Nanobody mutations at an acylphosphatase interface

Target, acylphosphatase from Thermoprotei: MLKGCIFISEASEKHLGRVVIRVRGIVQRVGFRYWIYKHAKKRSLAGFVKSEPDGSLLIVAEGPKKDLEYLIEVSREGPPSAVVEDIEVRWEDYKGEFQEFKIAF

Starting nanobody, numbered sequentially along the chain: DVQLVESGGGSVQAGGSLRLSCAASGKGLSIYAAGWFRQAPGKEREGVAAGSWNTGKTYYADSVKGRFTVSLDNAENTVYLQMNSLKPEDTALYYCAAMLKRPLSPYTYTLRLYWGQGTQVTVSS

Here is the predicted structure of the unmutated complex.
Amino acid sequence: MLKGCIFISEASEKHLGRVVIRVRGIVQRVGFRYWIYKHAKKRSLAGFVKSEPDGSLLIVAEGPKKDLEYLIEVSREGPPSAVVEDIEVRWEDYKGEFQEFKIAF
Amino acid sequence: DVQLVESGGGSVQAGGSLRLSCAASGKGLSIYAAGWFRQAPGKEREGVAAGSWNTGKTYYADSVKGRFTVSLDNAENTVYLQMNSLKPEDTALYYCAAMLKRPLSPYTYTLRLYWGQGTQVTVSS
């Protein structure tokens, strides 16, 4: 048990990351927050997606870096009614801030 | 300023081949994903082929599967559409659209969508 806990902790932290994504375009009122929520939950990511007053979406997510890269791709694609014109992606170190993925308001 | 420069269109007989090119201009930019769209007179614009080289995924419309191939040349920062076994119904104005990646810092980048002006493909019987 002790070796397994140490191994899991160290490997998980090196494999874990955090991403801050801002999506611009026709991205509000097109089902985009639910689209992101659904995909993030499918990969067991934690964080939130929020509509911003300037018309953009803000996504903050933590989890395995491979799954975060998947979330970036999902954000670039967007749901059928969306038009993604611009995405800013910022990688950060994992913080363990979130326990689940939520749609924030 | 950033531009997508399309070339390679023209006229060809049915059964022939053409290769469209879409070169991204701009220092420090790379193609993250790109696609080809077409519009014939009186019809809606439709997606033809696309690629995401970050994931390796490609997409082709059913009408062009097995005949068209989308590819990326990283050294030339250029996306190609190889069109084989062309048919008269492939006649259209072909547009390139690309998500270009711009690094802002070691940890931050943007992806921004750009469109080309289109290149005409005409396939005669």

All structures and binding effects described here were predicted by computation, not measured in a laboratory.

1. Tyr32Arg + Arg112Gln was predicted to weaken binding greatly relative to the starting design and was discarded. Binder Tyr32 in CDR1 had rested against target Arg76, and Arg112 in CDR3 had formed a salt bridge with target Asp86. The variant could not be placed reliably. Repulsion between the arginines, loss of the salt bridge, or both may have been responsible.

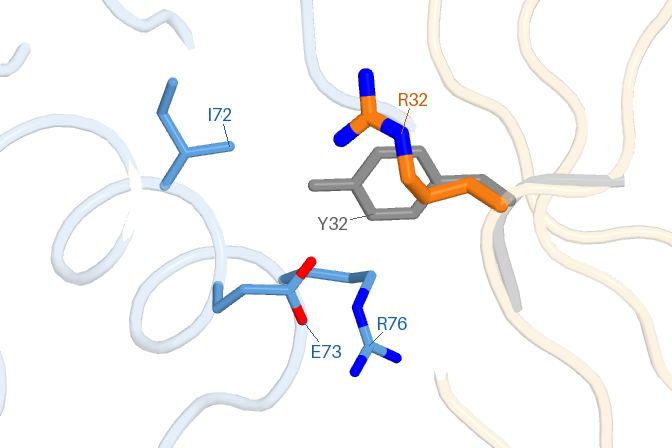
Tyr32Arg overlaid on the earlier pose, with the old side chain gray, the new one orange, and target Ile72, Glu73 and Arg76 blue. In every panel, a dashed line is a polar contact in that particular model; the text goes by what most predictions agree on, which may be fewer bonds.

2. Tyr32Phe + Thr108Gly was predicted to be strongly deleterious and was dropped. Its binding position was uncertain. Phenylalanine retained the ring that had met target Arg76 but lacked the hydroxyl. Glycine removed a CDR3 side chain that had touched target Glu88 and Arg90, and may also have loosened the loop.

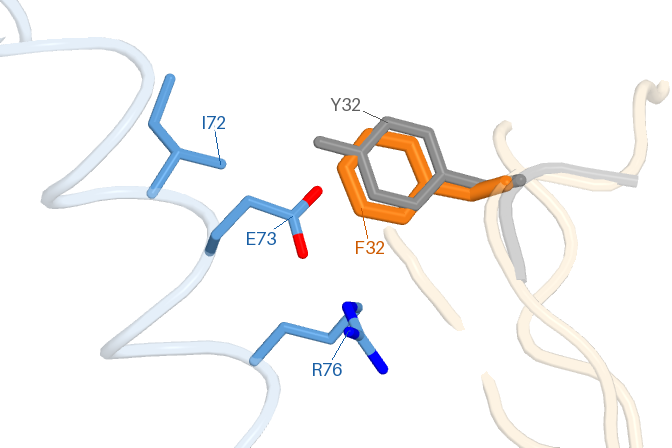
Tyr32Phe overlaid on the earlier pose, beside target Ile72, Glu73 and Arg76.

3. Met99Phe + Thr110Ile was predicted to strengthen binding, and both CDR3 mutations were carried forward. Binder residue 99 still contacted target Arg76 and Val84, and residue 110 still met target Glu88, although binder Leu111 lost contact with Arg76. The rigid ring and the larger aliphatic group may have fitted the nonpolar parts of these target side chains better, but this round did not separate their contributions.

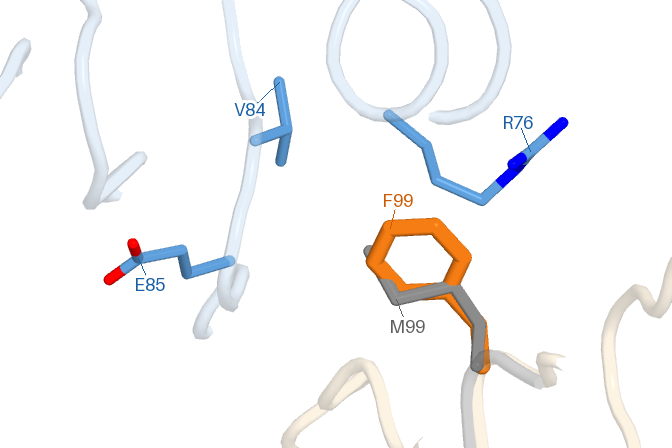
Met99Phe with target Arg76, Val84 and Glu85.

4. Tyr32Ala + Tyr109Leu was expected to hurt binding severely and was rejected. In the best design so far, Tyr32 now hydrogen-bonded to target Glu73 as well as touching Arg76, while Tyr109 in CDR3 lay against target Val89 and paired with its backbone. No dependable complex emerged, possibly because removing both rings sacrificed too much contact surface.

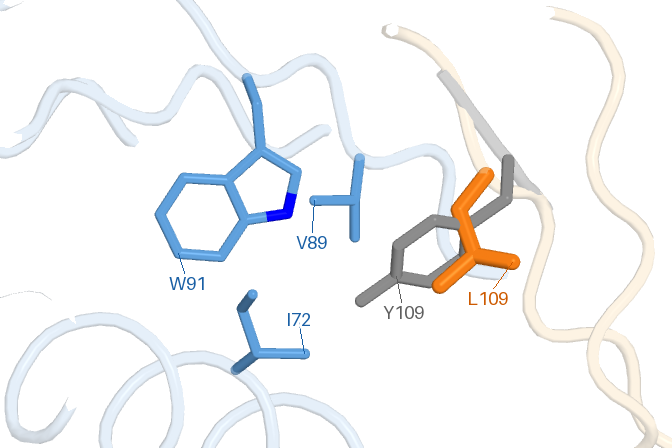
Tyr109Leu with target Ile72, Val89 and Trp91.

5. Ala33Ser + Ser52Asn was predicted to be beneficial and gave the new best design so far. Binder Ser33 only grazed target Arg76, where alanine had sat more snugly, but binder Leu111 regained its Arg76 contact. In CDR2, Asn52 preserved serine's hydrogen bond to target Glu73. The longer amide may have reached this carboxylate on the target helix more comfortably, though neither mutation was tested alone.

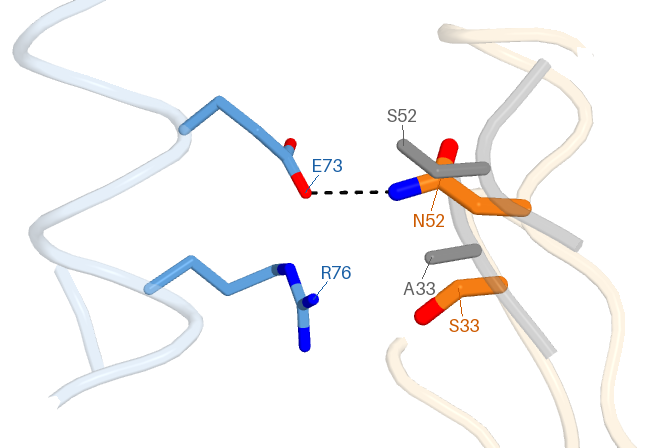
Ser52Asn and Ala33Ser with target Glu73 and Arg76.

6. Tyr109Phe + Ile110Thr was predicted to be neutral and was not adopted. Binder Phe109 kept the packing and backbone bond with target Val89, and Thr110 still touched target Glu88. Binder Thr108 shifted from target Arg90 to Glu88. The Tyr109 hydroxyl and the added bulk of Ile110 thus appeared dispensable, unless their effects cancelled.

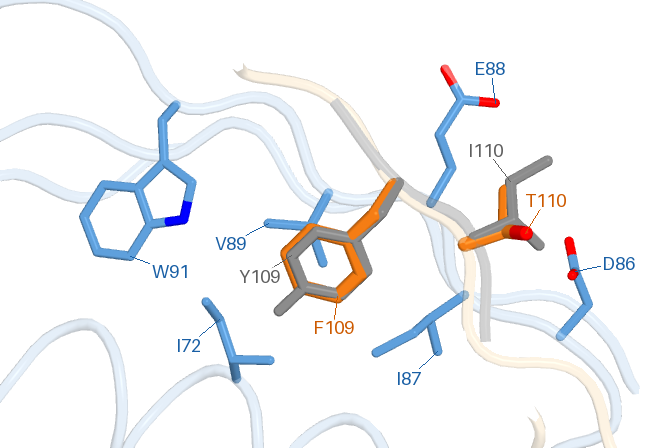
Tyr109Phe and Ile110Thr with target Ile72, Asp86 through Val89, and Trp91.

7. Ile110Asn left predicted binding about the same, so isoleucine stayed. Asparagine exchanged contact with target Glu88 for hydrogen bonds to target Asp86 and the Ile87 backbone. Binder Asn54 also gained a hydrogen bond to target Glu73, and binder Leu104 and Thr108 reached Glu88. The new bonds may only have repaid the cost of stripping water from the polar groups.

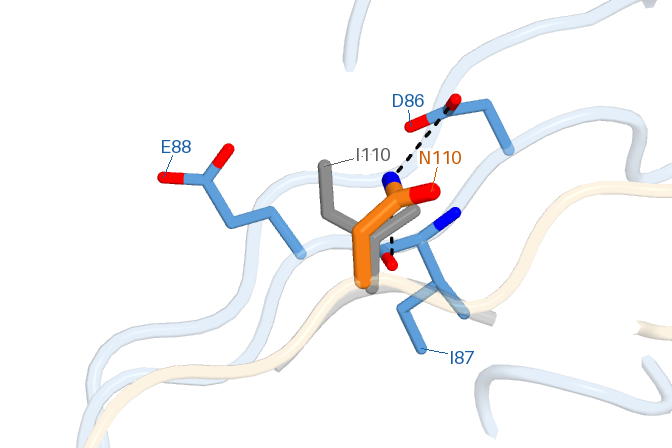
Ile110Asn with target Asp86, Ile87 and Glu88.

8. Tyr107Gly + Tyr109His was predicted to diminish binding and was set aside. Both CDR3 positions kept their backbone hydrogen bonds, to target Trp91 and Val89 respectively, and His109 still leaned on Val89. Gly107, however, lost tyrosine's packing against Trp91. Glycine's flexibility or histidine's greater polarity beside valine could have made the strand pairing less favorable.

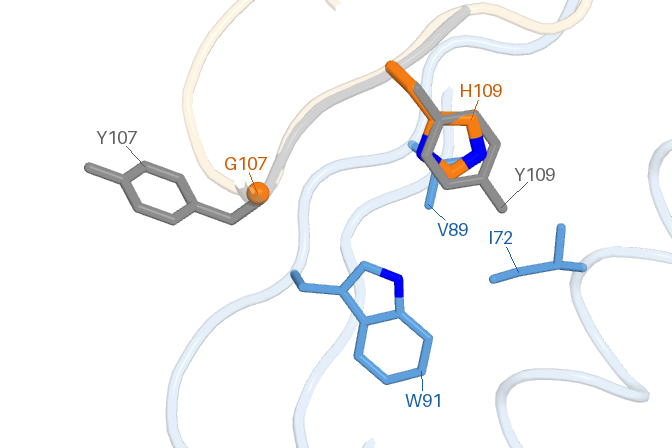
Tyr109His and Tyr107Gly with target Ile72, Val89 and Trp91.

9. With Tyr107Phe + Leu111Asp, predicted binding was much weaker, and neither mutation was kept. Binder Asp111 retained leucine's contacts with target Arg76 and Ile87 and added a salt bridge to Arg76. Phe107 held target Trp91 only through the backbone, binder Tyr32 lost its bond to Glu73, and binder Leu113 lost its packing against Glu85. Partly burying a charge beside Ile87 may have cost more than the salt bridge returned.

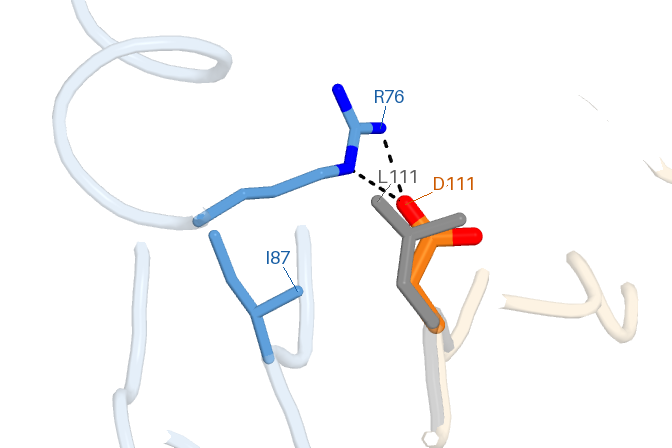
Leu111Asp with target Arg76 and Ile87.

10. Tyr32Leu + Thr55Asn was predicted to weaken binding sharply and was discarded. Binder Leu32 lost tyrosine's hydrogen bond and packing with target Glu73 and scarcely reached Arg76. In CDR2, Asn55 only brushed Glu73, against which threonine had rested. Binder Ser33 gained a hydrogen bond to Arg76, while Leu111 lost its packing against target Ile87. Poorer coverage of the target helix was a plausible cause.

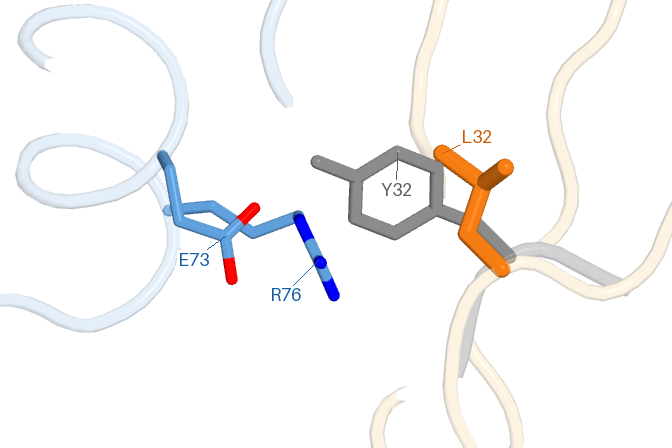
Tyr32Leu with target Glu73 and Arg76.

11. Ala34Asn was predicted to boost binding and was carried forward. Neither residue at this CDR1 position made lasting contact with the target. Elsewhere, binder Ser33 and Asn54 gained hydrogen bonds to target Arg76 and Glu73 respectively, and binder Thr108 gained contact with Glu88. The benefit was therefore probably indirect, perhaps arising from better positioning of the neighboring loops.

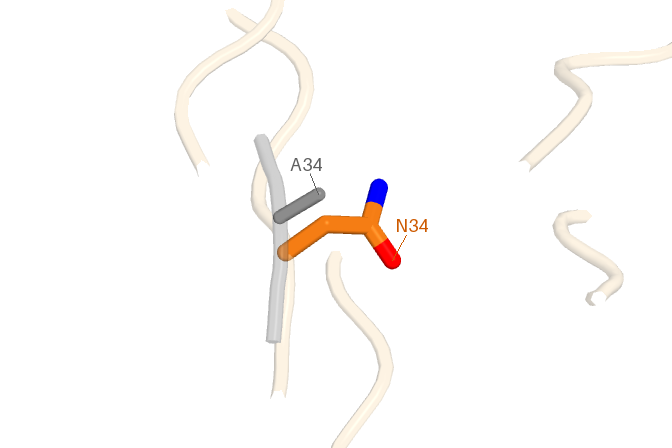
Ala34Asn, with no target residue near enough to be drawn.

12. Asn52Gly + Tyr107Leu was expected to hurt binding and was not retained. Binder Gly52 lost the hydrogen bond to target Glu73, and binder Thr55 and Thr108 lost contact with Glu73 and Glu88 respectively. Leu107 kept the backbone bond to target Trp91 and added packing that tyrosine lacked in the best design so far. This pattern suggested a looser CDR2 hold on Glu73, without isolating either mutation.

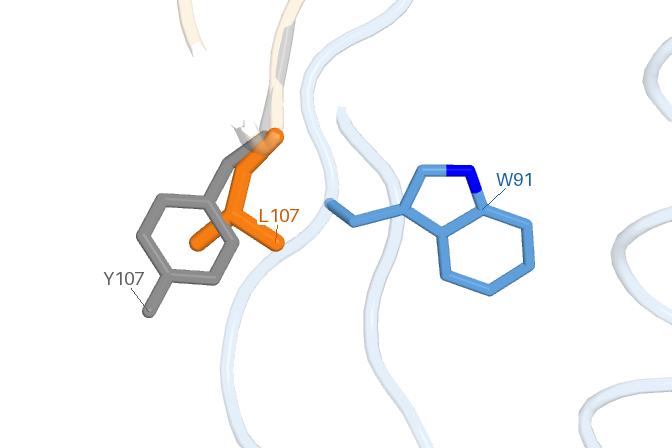
Tyr107Leu with target Trp91.

13. Tyr32Phe + Tyr109Arg was predicted to be highly deleterious and was rejected. The bound arrangement was too uncertain to assign contacts. Binder Phe32 lacked the hydroxyl for bonding to target Glu73, and Arg109 introduced a charge where a ring had covered hydrophobic target Val89. Either change could have contributed.

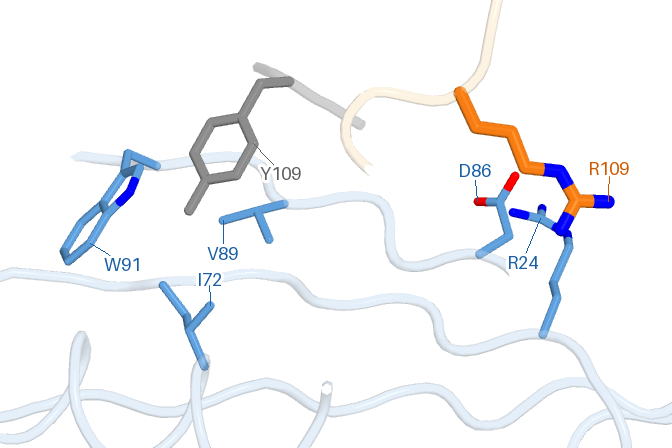
Tyr109Arg overlaid on the earlier pose, with target Arg24, Ile72, Asp86, Val89 and Trp91.

14. Tyr107Ser was predicted to be neutral, and tyrosine was kept. Serine maintained the backbone bond to target Trp91 and also nestled against it, while binder Thr108 lost contact with target Glu88. This single mutation suggested that position 107 worked mainly through its backbone and did not need an aromatic ring.

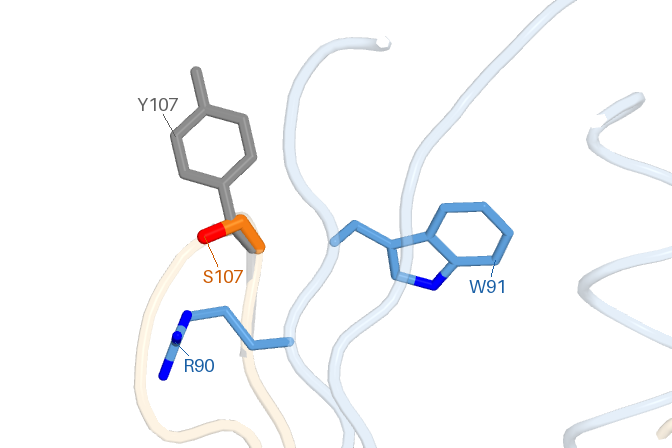
Tyr107Ser with target Arg90 and Trp91.

15. Tyr107Arg + Leu111Tyr was predicted to diminish binding greatly and was dropped. Both backbone bonds survived, and binder Arg107 added a salt bridge to target Asp93. Tyr111 still touched target Ile87 but left Arg76 for Ile72 and Val89. Binder Thr55, Tyr109 and Ile110 lost their respective packing against target Glu73, Val89 and Glu88. The larger ring may have crowded its neighbors out of place.

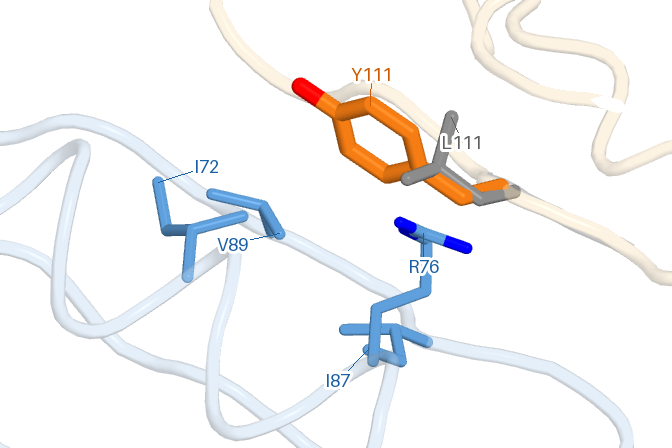
Leu111Tyr with target Ile72, Arg76, Ile87 and Val89.

16. Tyr32Lys + Leu113Val made predicted binding far weaker and was not adopted. In CDR3, Val113 preserved leucine's packing and backbone bond with target Glu85. Binder Lys32, by contrast, held neither target Glu73 nor Arg76, and binder Thr55 and Thr108 parted from Glu73 and Arg90 respectively. A flexible cation near Arg76 was probably a poor substitute for tyrosine, although a cost from valine could not be excluded.

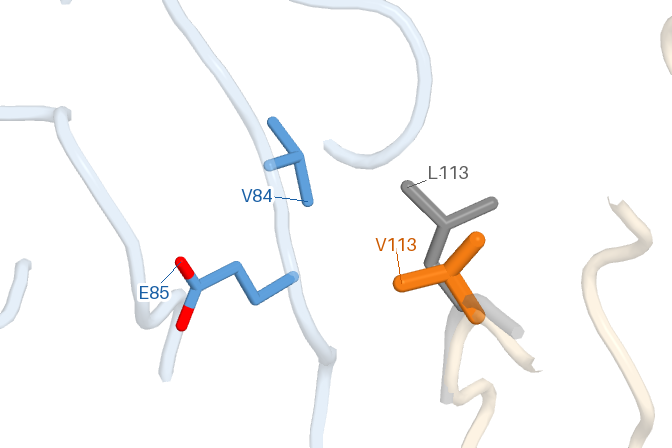
Leu113Val with target Val84 and Glu85.

17. Tyr32Lys + Phe99Trp was expected to hurt binding severely and was discarded. Binder Trp99 kept contact with target Arg76 and Val84 and extended to Glu85, but Lys32 again made no stable contact. Binder Asn52 and Thr55 disengaged from target Glu73, and Leu113 lost its packing against target Glu85. Loss of the tyrosine, perhaps compounded by tryptophan's bulk, may have unsettled the hold on the helix.

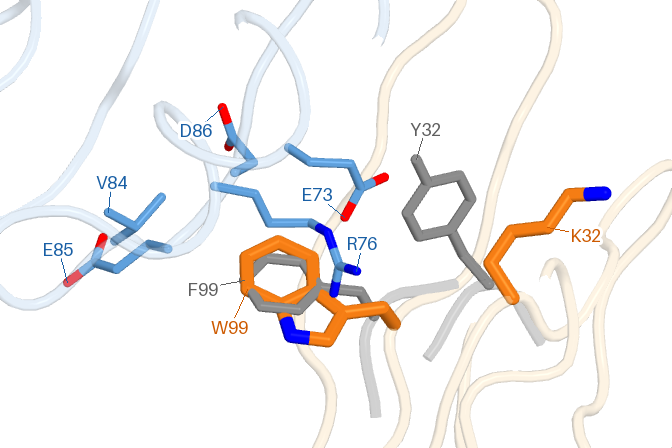
Phe99Trp and Tyr32Lys with target Glu73, Arg76, Val84, Glu85 and Asp86.

The best design overall came from round 11 and carried Ala33Ser + Ala34Asn + Ser52Asn + Met99Phe + Thr110Ile. Its predicted binding was far stronger than that of the starting design, and its interface was modelled with confidence.

Final nanobody: DVQLVESGGGSVQAGGSLRLSCAASGKGLSIYSNGWFRQAPGKEREGVAAGNWNTGKTYYADSVKGRFTVSLDNAENTVYLQMNSLKPEDTALYYCAAFLKRPLSPYTYILRLYWGQGTQVTVSS

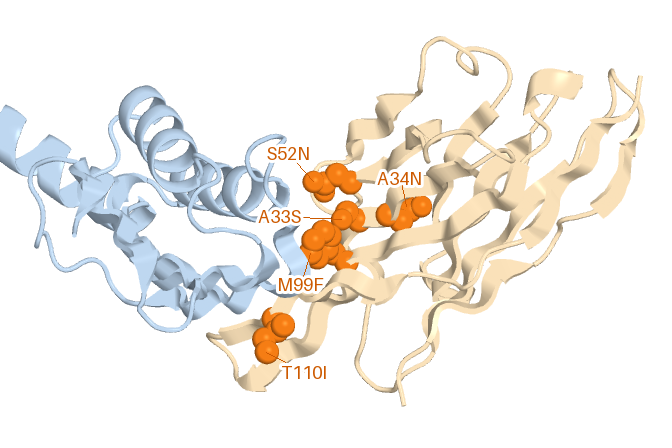
The final complex, with the target pale blue, the binder pale orange and the mutated side chains as orange spheres.

The predictions favored a binder that engaged both a strand and a helix of the target. Along the strand, binder positions 107, 109, 111 and 113 made backbone hydrogen bonds to target Trp91, Val89, Ile87 and Glu85. Tyrosine or phenylalanine suited position 109, and leucine suited 111. Position 107 tolerated serine, and 110 accepted isoleucine, threonine or asparagine. Binder Thr108, Leu113 and the Arg112 salt bridge to target Asp86 were retained, though never tested alone.

At the helix, the predictions favored binder Tyr32 spanning target Glu73 and Arg76, Phe99 against Arg76 and Val84, and small, neutral hydrogen-bonding side chains at 33, 52 and 54, supported indirectly by Asn34. Every variant that replaced Tyr32 or Leu111 fared far worse, although each carried a second mutation. With the same caveat, the predictions disfavored glycine at 52, 107 or 108, and new salt bridges gained at the expense of existing packing.